# Shaping a nanobody against a SPRY domain containing protein

The target was a SPRY domain containing protein from Bacillota, possibly just one domain of it, and the binder was a 126-residue nanobody.

Target sequence: MRILNQDNNIAVRNVLLMLTMEEAAELKDDLERLLSKKALNDHSHINDLEYEHELTISLYDENNIEEFDERIKKLIIQDE

Starting nanobody: QVQLVESGGGSVQAGGSLRLSCAASGNTFFILILGWFRQAPGKEREGVAALLKLLNFPYYADSVKGRFTVSLDNAKNTVYLQMNSLKPEDTALYYCAANTRGQGKRAYLPEVYDYWGQGTQVTVSA

The two are predicted to dock like this:
């Protein structure tokens, strides 16, 4: 698992996510879709109603990272 | 601040190809989404393609799927729009845009983009 704060581009070790029941249900449905498609660079966005907060979830394989941006390669390899 | 400069526009016959370039400079570290938009005379600016930069994941308008390809050269901070099988209805002023705020589901909307280029003209004759 790797966590990036996209506001400041800094790696995070600990995060607390507070989801409403509806946001949690959307995340569940999106995870089911991601796992069924088996596309490693595919992703999901979860937003609140006002689009003030965004969670992006992406699948990755440590042995197949060449298509990602250099920032993401650093995040995966170095956890930085 | 981010500066965007488009190039590669021109005139081509229907069925032809063009490759647009958008060179990004300045504080490009915070760019989350790179978008291509177009505006024909008397029409609204519309989203053509976008790239979720960190994941290298492209989005396309239905009207251009299979014909246009967006790509990024990270070393040059340059996004490309390869336009194949061009049609007269593709004639427009093409803009590059950059988003630093996220909202990837809304990447087709001009209002979510913070920085814009000057545009490059594409003209496709019948």
């Amino acid at each position: 698992m790797r966590i990036l704060n996209q506001d400041n581009n800094i790696a995070v070790r600990n995060v607390l996510l507070m989801l409403t029941m509806e946001e949690a249900a959307e995340l569940k449905d999106d995870l089911e879709r991601l796992l069924s498609k088996k596309a490693l660079n595919d992703h999901s966005h979860i937003n609140d109603l006002e689009y003030e907060h965004e969670l992006t979830i992406s699948l990755y394989d440590e042995n197949n990272i060449e298509e990602f941006d250099e920032r993401i390669k650093k995040l995966i390899i170095q956890d930085e | 601040q981010v500066q965007l400069v488009e190039s590669g526009g021109g005139s081509v016959q229907a069925g032809g190809s063009l490759r647009l370039s958008c060179a990004a400079s300045g504080n490009t570290f915070f760019i989350l989404i790179l978008g291509w938009f177009r505006q024909a005379p008397g029409k609204e600016r519309e989203g053509v393609a976008a790239l979720l930069k960190l994941l290298n994941f492209p989005y396309y308008a239905d009207s251009v799927k299979g014909r246009f390809t967006v790509s990024l050269d990270n070393a040059k901070n340059t996004v490309y729009l390869q336009m194949n099988s061009l049609k007269p209805e593709d004639t427009a002023l093409y803009y590059c845009a950059a988003n630093t705020r996220g909202q990837g589901k809304r990447a087709y909307l001009p209002e979510v983009y913070d920085y814009w280029g000057q545009g490059t003209q594409v003209t496709v004759s019948a």

The target's site centred on strands carrying His43, His45, Glu54 and Ser58. Around them lay loop residues Gln6, Asn8, Asn9, Asn41, Tyr51 and Glu67 to Asp69, along with helical Glu26, Arg71 and Ile72. The nanobody faced this polar surface with its three binding loops, CDR1, CDR2 and CDR3. Numbering is sequential along each chain and follows no antibody scheme.

All structures and binding effects here are model predictions, and experiments might show something different. Each variant was built on and compared with the reference, the best design up to that point.

## Glutamate in place of Leu52

The predicted effect of glutamate in place of Leu52 was neutral, and the reference stayed. This CDR2 leucine had rested against the target's His43 and His45. Glutamate still leaned on His43 and hydrogen-bonded to His45, apparently an even trade of nonpolar contact for polar.

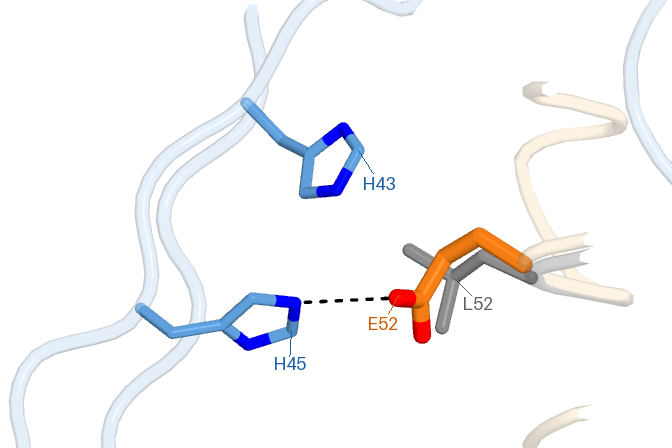
Glutamate in place of Leu52 near target His43 and His45, with the old side chain gray, the new one orange and target residues blue. Each close-up shows one of several predicted models, with close polar atoms joined by dashes; the text counts only contacts that most of the models share.

## Isoleucine in place of Leu54, glutamate in place of Lys105

This pair came out far behind in the prediction and was dropped. Leu54 in CDR2 had made a backbone hydrogen bond with the target's Asp69 and nestled against Arg71 and Ile72. Lys105 in CDR3 had formed a salt bridge with target Glu26 and a hydrogen bond to the His45 backbone. The variant could not be placed reliably. Repulsion from Glu26 is plausible, but either replacement could have been responsible.

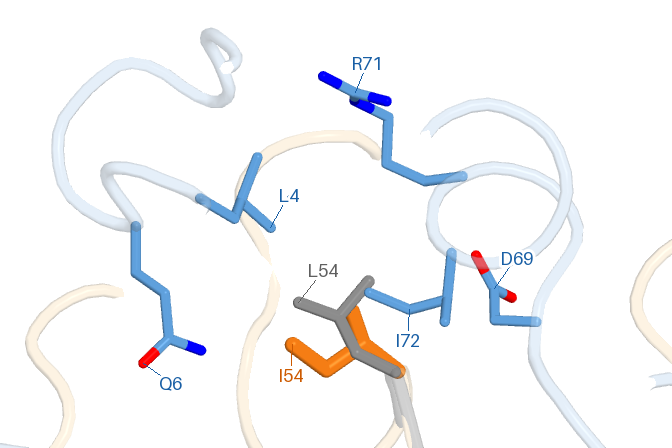
Isoleucine in place of Leu54, with target Gln6, Asp69, Arg71 and Ile72.

## Glutamine in place of both Leu54 and Asn56

The double glutamine variant was predicted to bind about as well as the reference and was not adopted. Gln54 kept the backbone bond to the target's Asp69 and added hydrogen bonds to Gln6 and Asn9. Gln56, also in CDR2, lost asparagine's bond to the target's Glu67 backbone. Gains and losses may have cancelled.

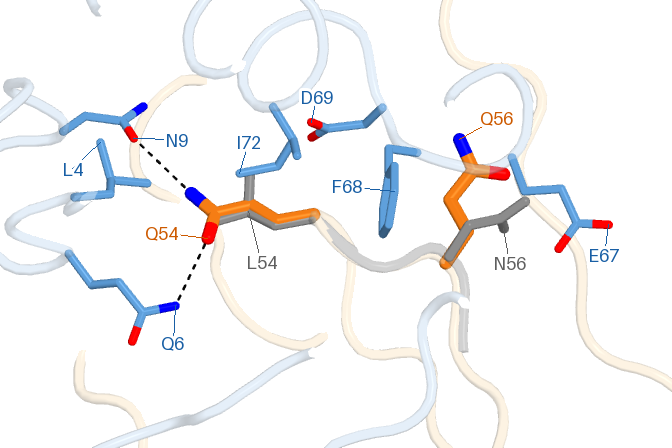
Glutamines in place of Leu54 and Asn56, with target Gln6, Asn9, Glu67 and Asp69.

## Glycine in place of Leu54, serine in place of Gly102

These replacements were expected to reduce affinity and were set aside. Glycine removed the side chain that had met the target's Arg71 and Ile72, while serine added one where CDR3 had only grazed target Glu54. No dependable bound structure emerged, so the cause remained open.

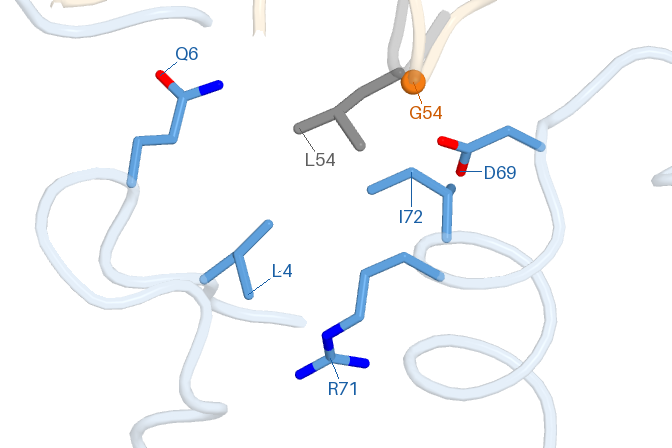
Glycine in place of Leu54, with target Asp69, Arg71 and Ile72.

## Arginine in place of Leu32, histidine in place of Gly104

This variant came out ahead in the prediction and became the reference. In CDR1, Leu32 had simply touched the target's Gln6, whereas arginine hydrogen-bonded to Gln6, including its backbone, and to Asn9. In CDR3, histidine preserved glycine's backbone bond to target Glu54, added a side-chain bond to it and lay against His45.

Both replacements offered hydrogen-bond donors to a surface rich in acceptors, though their shares of the gain could not be separated. Some CDR2 contacts lapsed, including that of Leu52 with target His45.

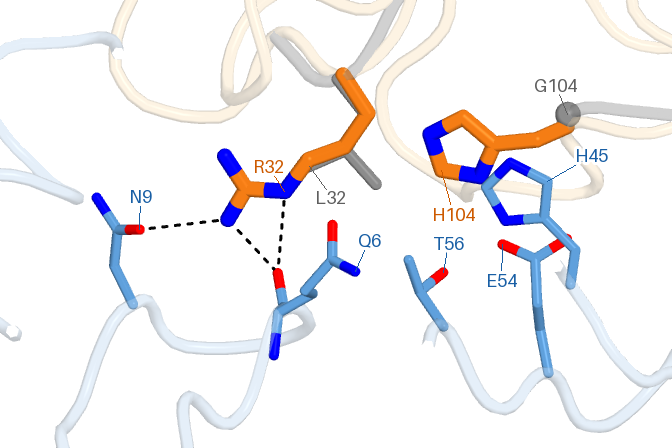
Histidine in place of Gly104 and arginine in place of Leu32, with target Gln6, Asn9, His45 and Glu54.

## Lysine in place of Gly102

Lysine here was predicted to diminish binding sharply and was rejected. A positive charge near the target's Glu54 might seem attractive, yet the variant had no trustworthy docked arrangement. Glycine may have allowed a tight fit or a backbone bend that lysine could not.

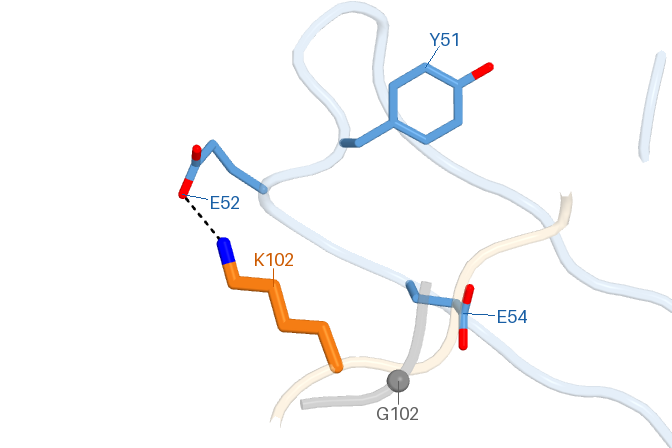
Lysine in place of Gly102, with target Tyr51, Glu52 and Glu54.

## Glutamate in place of Leu52, alongside Arg32 and His104

In this background, glutamate was expected to enhance affinity, and it joined the reference. Leucine had by now been touching only the target's His43, while glutamate hydrogen-bonded to both His43 and His45. A carboxylate is a natural partner for histidine rings. The same replacement had been neutral earlier, perhaps because leucine then had more contact to give up and glutamate bonded only to His45.

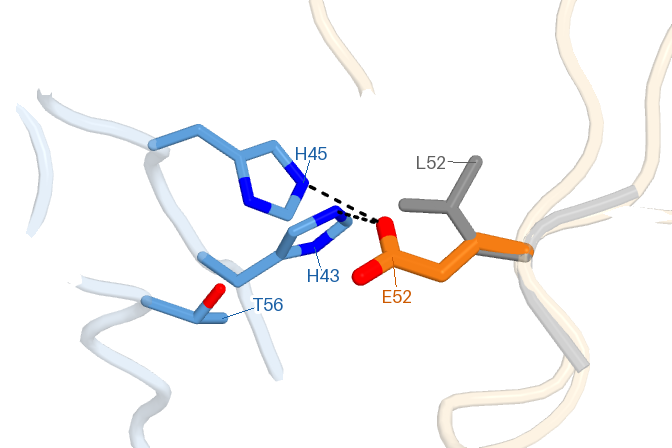
Glutamate in place of Leu52, with target His43, His45 and Thr56.

## Asparagine in place of Phe30, tyrosine in place of Lys53

The predicted effect of this pair was negative, so the reference stood. Phe30 in CDR1 had covered the target's Asn8, but asparagine found no lasting partner. Tyrosine in CDR2 only brushed target Asp69, with which Lys53 had formed a salt bridge. Either loss could account for the result.

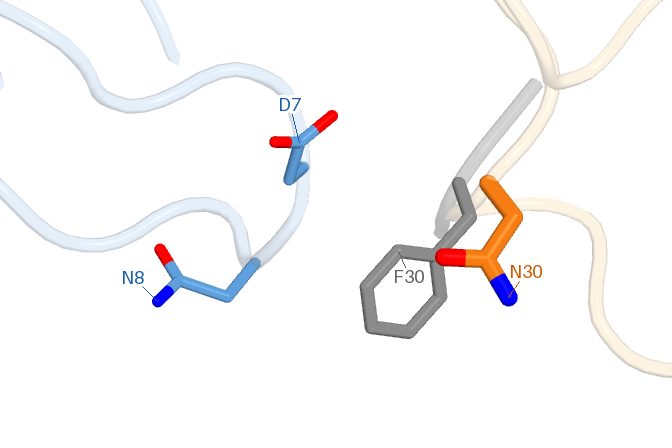
Asparagine in place of Phe30, with target Asp7 and Asn8.

## Leucine in place of Arg32, histidine in place of Glu52

This variant was predicted to bind far worse and was discarded. Leucine still touched the target's Gln6 but could not supply arginine's hydrogen bonds to Gln6 and Asn9. His52 sat against target His43 without glutamate's bonds to the histidine pair. A new backbone bond from binder Leu55 to target Asn41 apparently did not make up for these polar links.

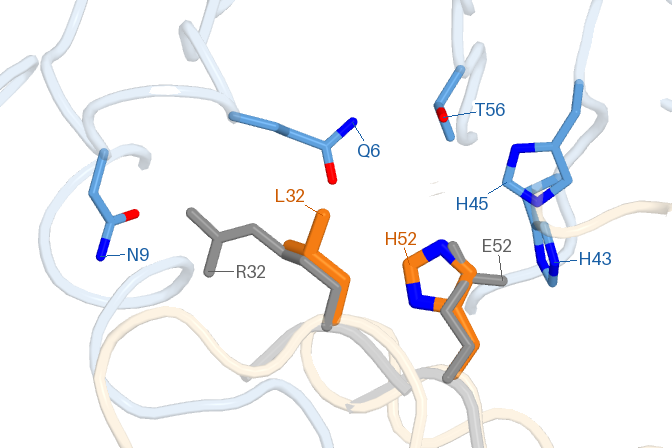
Histidine in place of Glu52 and leucine in place of Arg32, with target Gln6, Asn9, His43 and His45.

## Serine in place of Arg106

Serine was expected to reduce affinity greatly and was not kept. Arg106 in CDR3 had lain against the target's Tyr51, which serine scarcely reached. Arginine's long chain and flat, charged tip suit an aromatic ring, and this lone replacement suggested that the contact mattered even without a salt bridge.

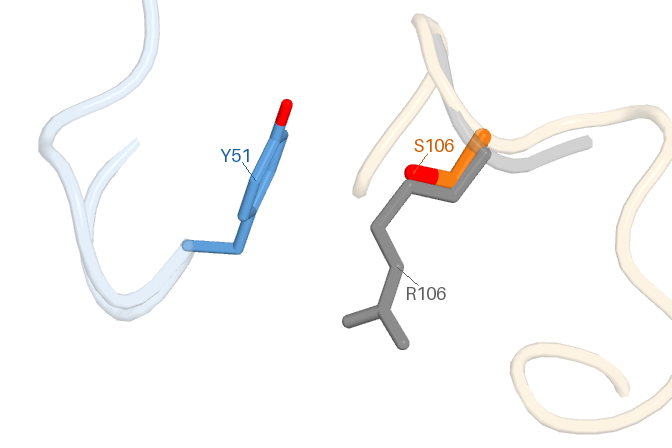
Serine in place of Arg106, with target Tyr51.

## Aspartate in place of Gly102

Aspartate fell far behind in the prediction, leaving the reference unchanged. It gained a hydrogen bond to the target's Gln6 but put a negative charge beside target Glu54. The neighbouring binder residue, Gln103, lost its backbone bond to Glu54 and its contact with Tyr51. Repulsion may have contributed, but lysine's poor showing suggested that having a side chain here was itself a problem.

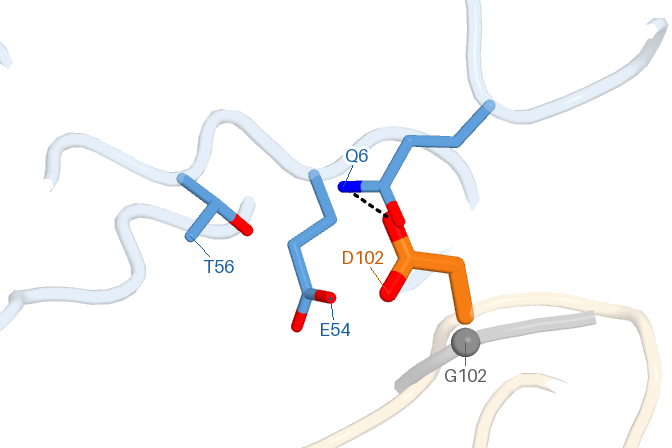
Aspartate in place of Gly102, with target Gln6, Glu54 and Thr56.

## Serine in place of both Arg32 and His104

The two serines were predicted to diminish binding and were not retained. Ser32 lost arginine's hold on the target's Gln6 and Asn9, and binder Phe29 lost a backbone bond it had been making to Asn9. Ser104 kept the hydrogen bonds to target Glu54 and the contact with His45, though it lay less snugly against Glu54. The contacts pointed more toward position 32, without isolating it.

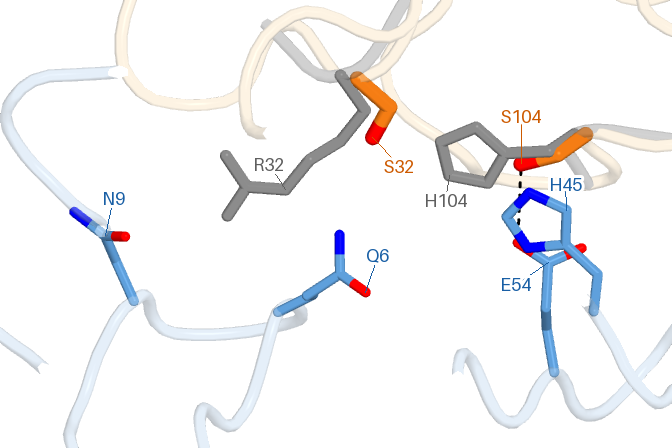
Serines in place of His104 and Arg32, with target Gln6, Asn9, His45 and Glu54.

## Glutamate in place of Leu54, asparagine in place of Gly102

The predicted effect was strongly negative, and neither replacement was carried forward. The new glutamate kept the backbone bond to the target's Asp69 and hydrogen-bonded to Gln6, but brought an acid toward an already acidic loop. Asn102 pressed against target Glu54, and binder Gln103 again lost its backbone bond to that residue. This echoed the aspartate variant with an uncharged side chain, consistent with crowding at 102, although position 54 may have shared the cost.

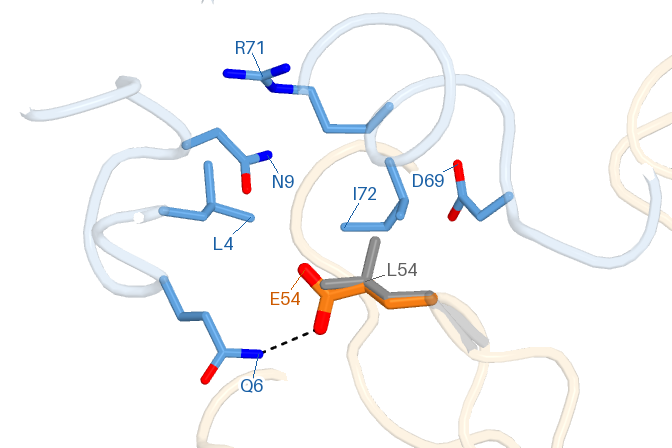
Glutamate in place of Leu54, with target Gln6, Asp69, Arg71 and Ile72.

## Aspartate in place of Asn56, isoleucine in place of Tyr59

This variant came out behind in the prediction and was left aside. Asn56 had hydrogen-bonded to the target's Glu67 backbone, while aspartate, lacking the amide donor, made only glancing contact. Isoleucine in CDR2 gave up Tyr59's hydrogen bond to target His43. The two losses could not be weighed separately.

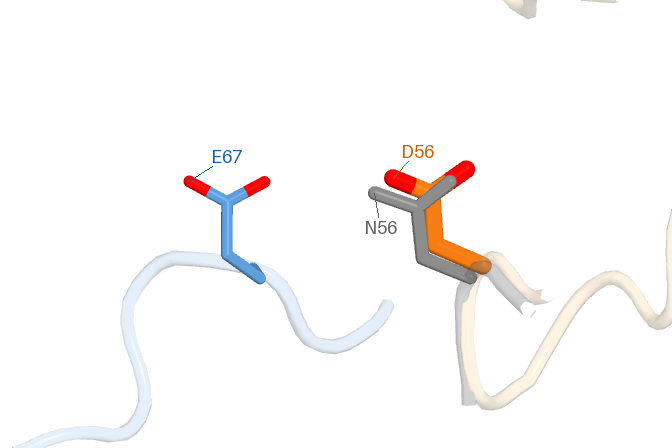
Aspartate in place of Asn56, with target Glu67.

## Asparagine in place of Lys53, arginine in place of Asn56

These replacements were predicted to bind worse together than the reference, which remained in place. Asn53 hardly reached the target's Asp69, and Arg56 took over the salt bridge while giving up the bond to the Glu67 backbone. Moving the positive charge along CDR2 apparently did not match having lysine and asparagine each serve its own partner.

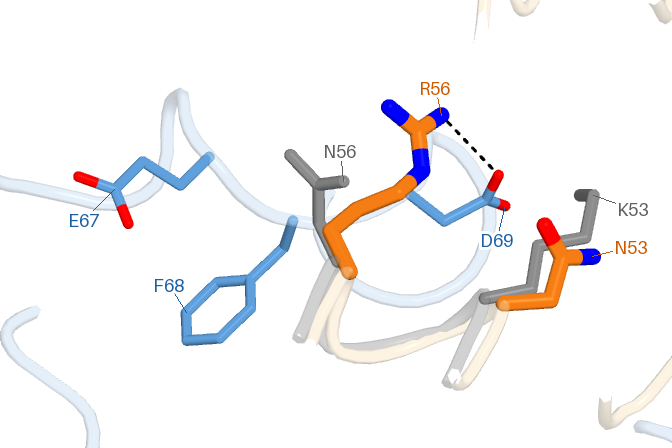
Arginine in place of Asn56 and asparagine in place of Lys53, with target Glu67, Phe68 and Asp69.

## Glutamine in place of Glu52, isoleucine in place of Lys105

A large drop in affinity was expected for this pair, and it was rejected. Despite resembling glutamate in shape, Gln52 only skimmed the target's His43 and His45, hinting that charge mattered there. Ile105 touched target Tyr51 but lost lysine's salt bridge to Glu26 and bond to the His45 backbone. Both replacements thus loosened the modelled grip around His45.

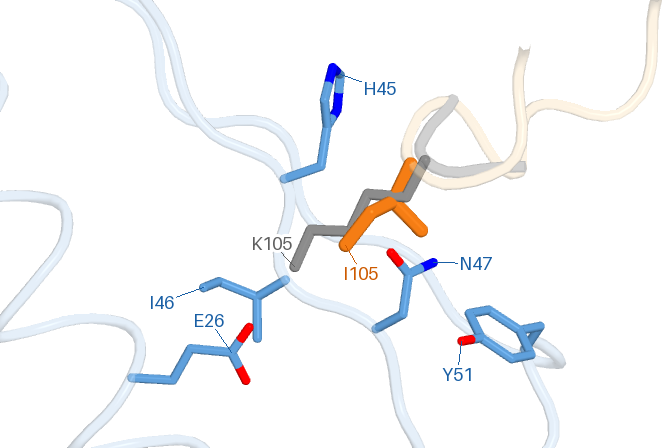
Isoleucine in place of Lys105, with target Glu26, His45 and Tyr51.

## Isoleucine in place of Leu54, glycine in place of Arg106

This variant was predicted to bind much worse and was dropped. Leu54 had been lying against the target's Gln6, Asp69 and Ile72, and Arg106 against Tyr51. No reliable complex was obtained to show new contacts. Shortening Arg106 had already been costly alone, so this result said little about isoleucine.

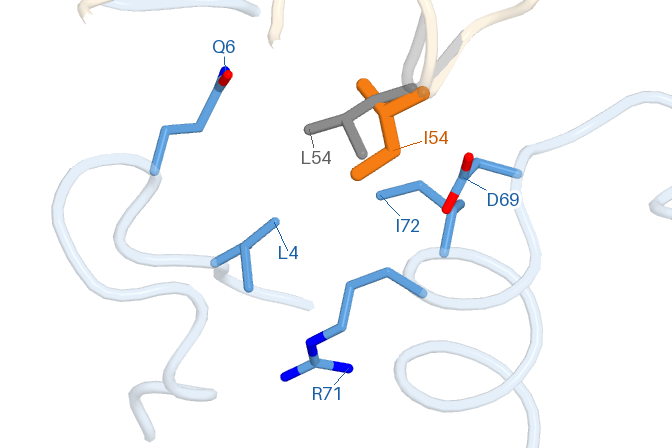
Isoleucine in place of Leu54, laid onto the earlier design's pose, with target Gln6, Asp69 and Ile72.

## Serine in place of Phe29, histidine in place of Tyr59

This pair was predicted to boost binding and became the reference. Ser29 in CDR1 kept the backbone bond to the target's Asn9 but lost the ring's contact with it. His59 lost tyrosine's bond to target His43 and had no persistent partner. Binder Glu52 settled more closely against His43 and His45, but that had also happened in variants that fell behind, so the contacts did not explain the gain.

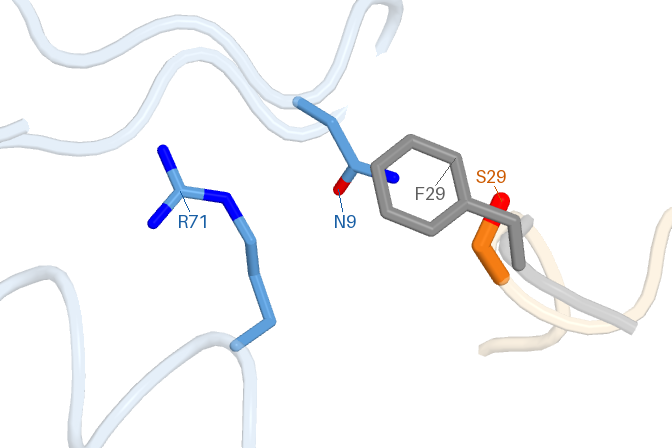
Serine in place of Phe29, with target Asn9 and Arg71.

## What this target wants from a binder

The best design carried Ser29, Arg32, Glu52, His59 and His104. It came out far ahead of the starting nanobody in the prediction, with a confidently modelled interface.

Best design: QVQLVESGGGSVQAGGSLRLSCAASGNTSFIRILGWFRQAPGKEREGVAALEKLLNFPHYADSVKGRFTVSLDNAKNTVYLQMNSLKPEDTALYYCAANTRGQHKRAYLPEVYDYWGQGTQVTVSA

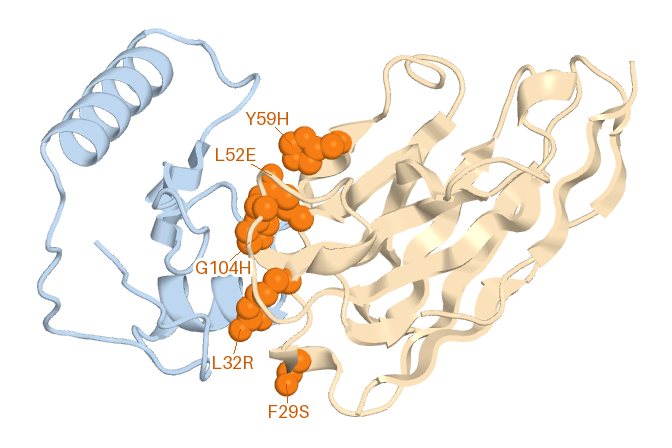
The whole final complex, with the target pale blue, the binder pale orange and the side chains that differ from the start as orange spheres.

The predictions favored polar side chains matched to specific partners. Binder Arg32 bonded to the target's Gln6 and Asn9, and an acid at 52 engaged His43 and His45 once Arg32 and His104 were present. Lysines at 53 and 105 paired with target Asp69 and Glu26. Asn56 reached the target's Glu67 backbone, while Gln103 and His104 held Glu54.

Larger side chains supplied close contact: binder Arg106 against target Tyr51, Phe30 against Asn8 and Asn9, and Leu54 against Gln6, Asp69 and Ile72, although glutamine at 54 was tolerated in one pair. Leu55 and Phe57, never varied, lay against the target's His43. Serine at 29 and histidine at 59 were favored together, for unclear reasons.

The clearest predicted liabilities, each seen with a lone replacement, were adding a side chain at Gly102 and shortening Arg106. With less certainty, because the evidence came from pairs, the predictions also favored keeping the charges at binder positions 32, 52, 53 and 105, and avoiding acids at 54 and 56, beside the target's Glu67 and Asp69.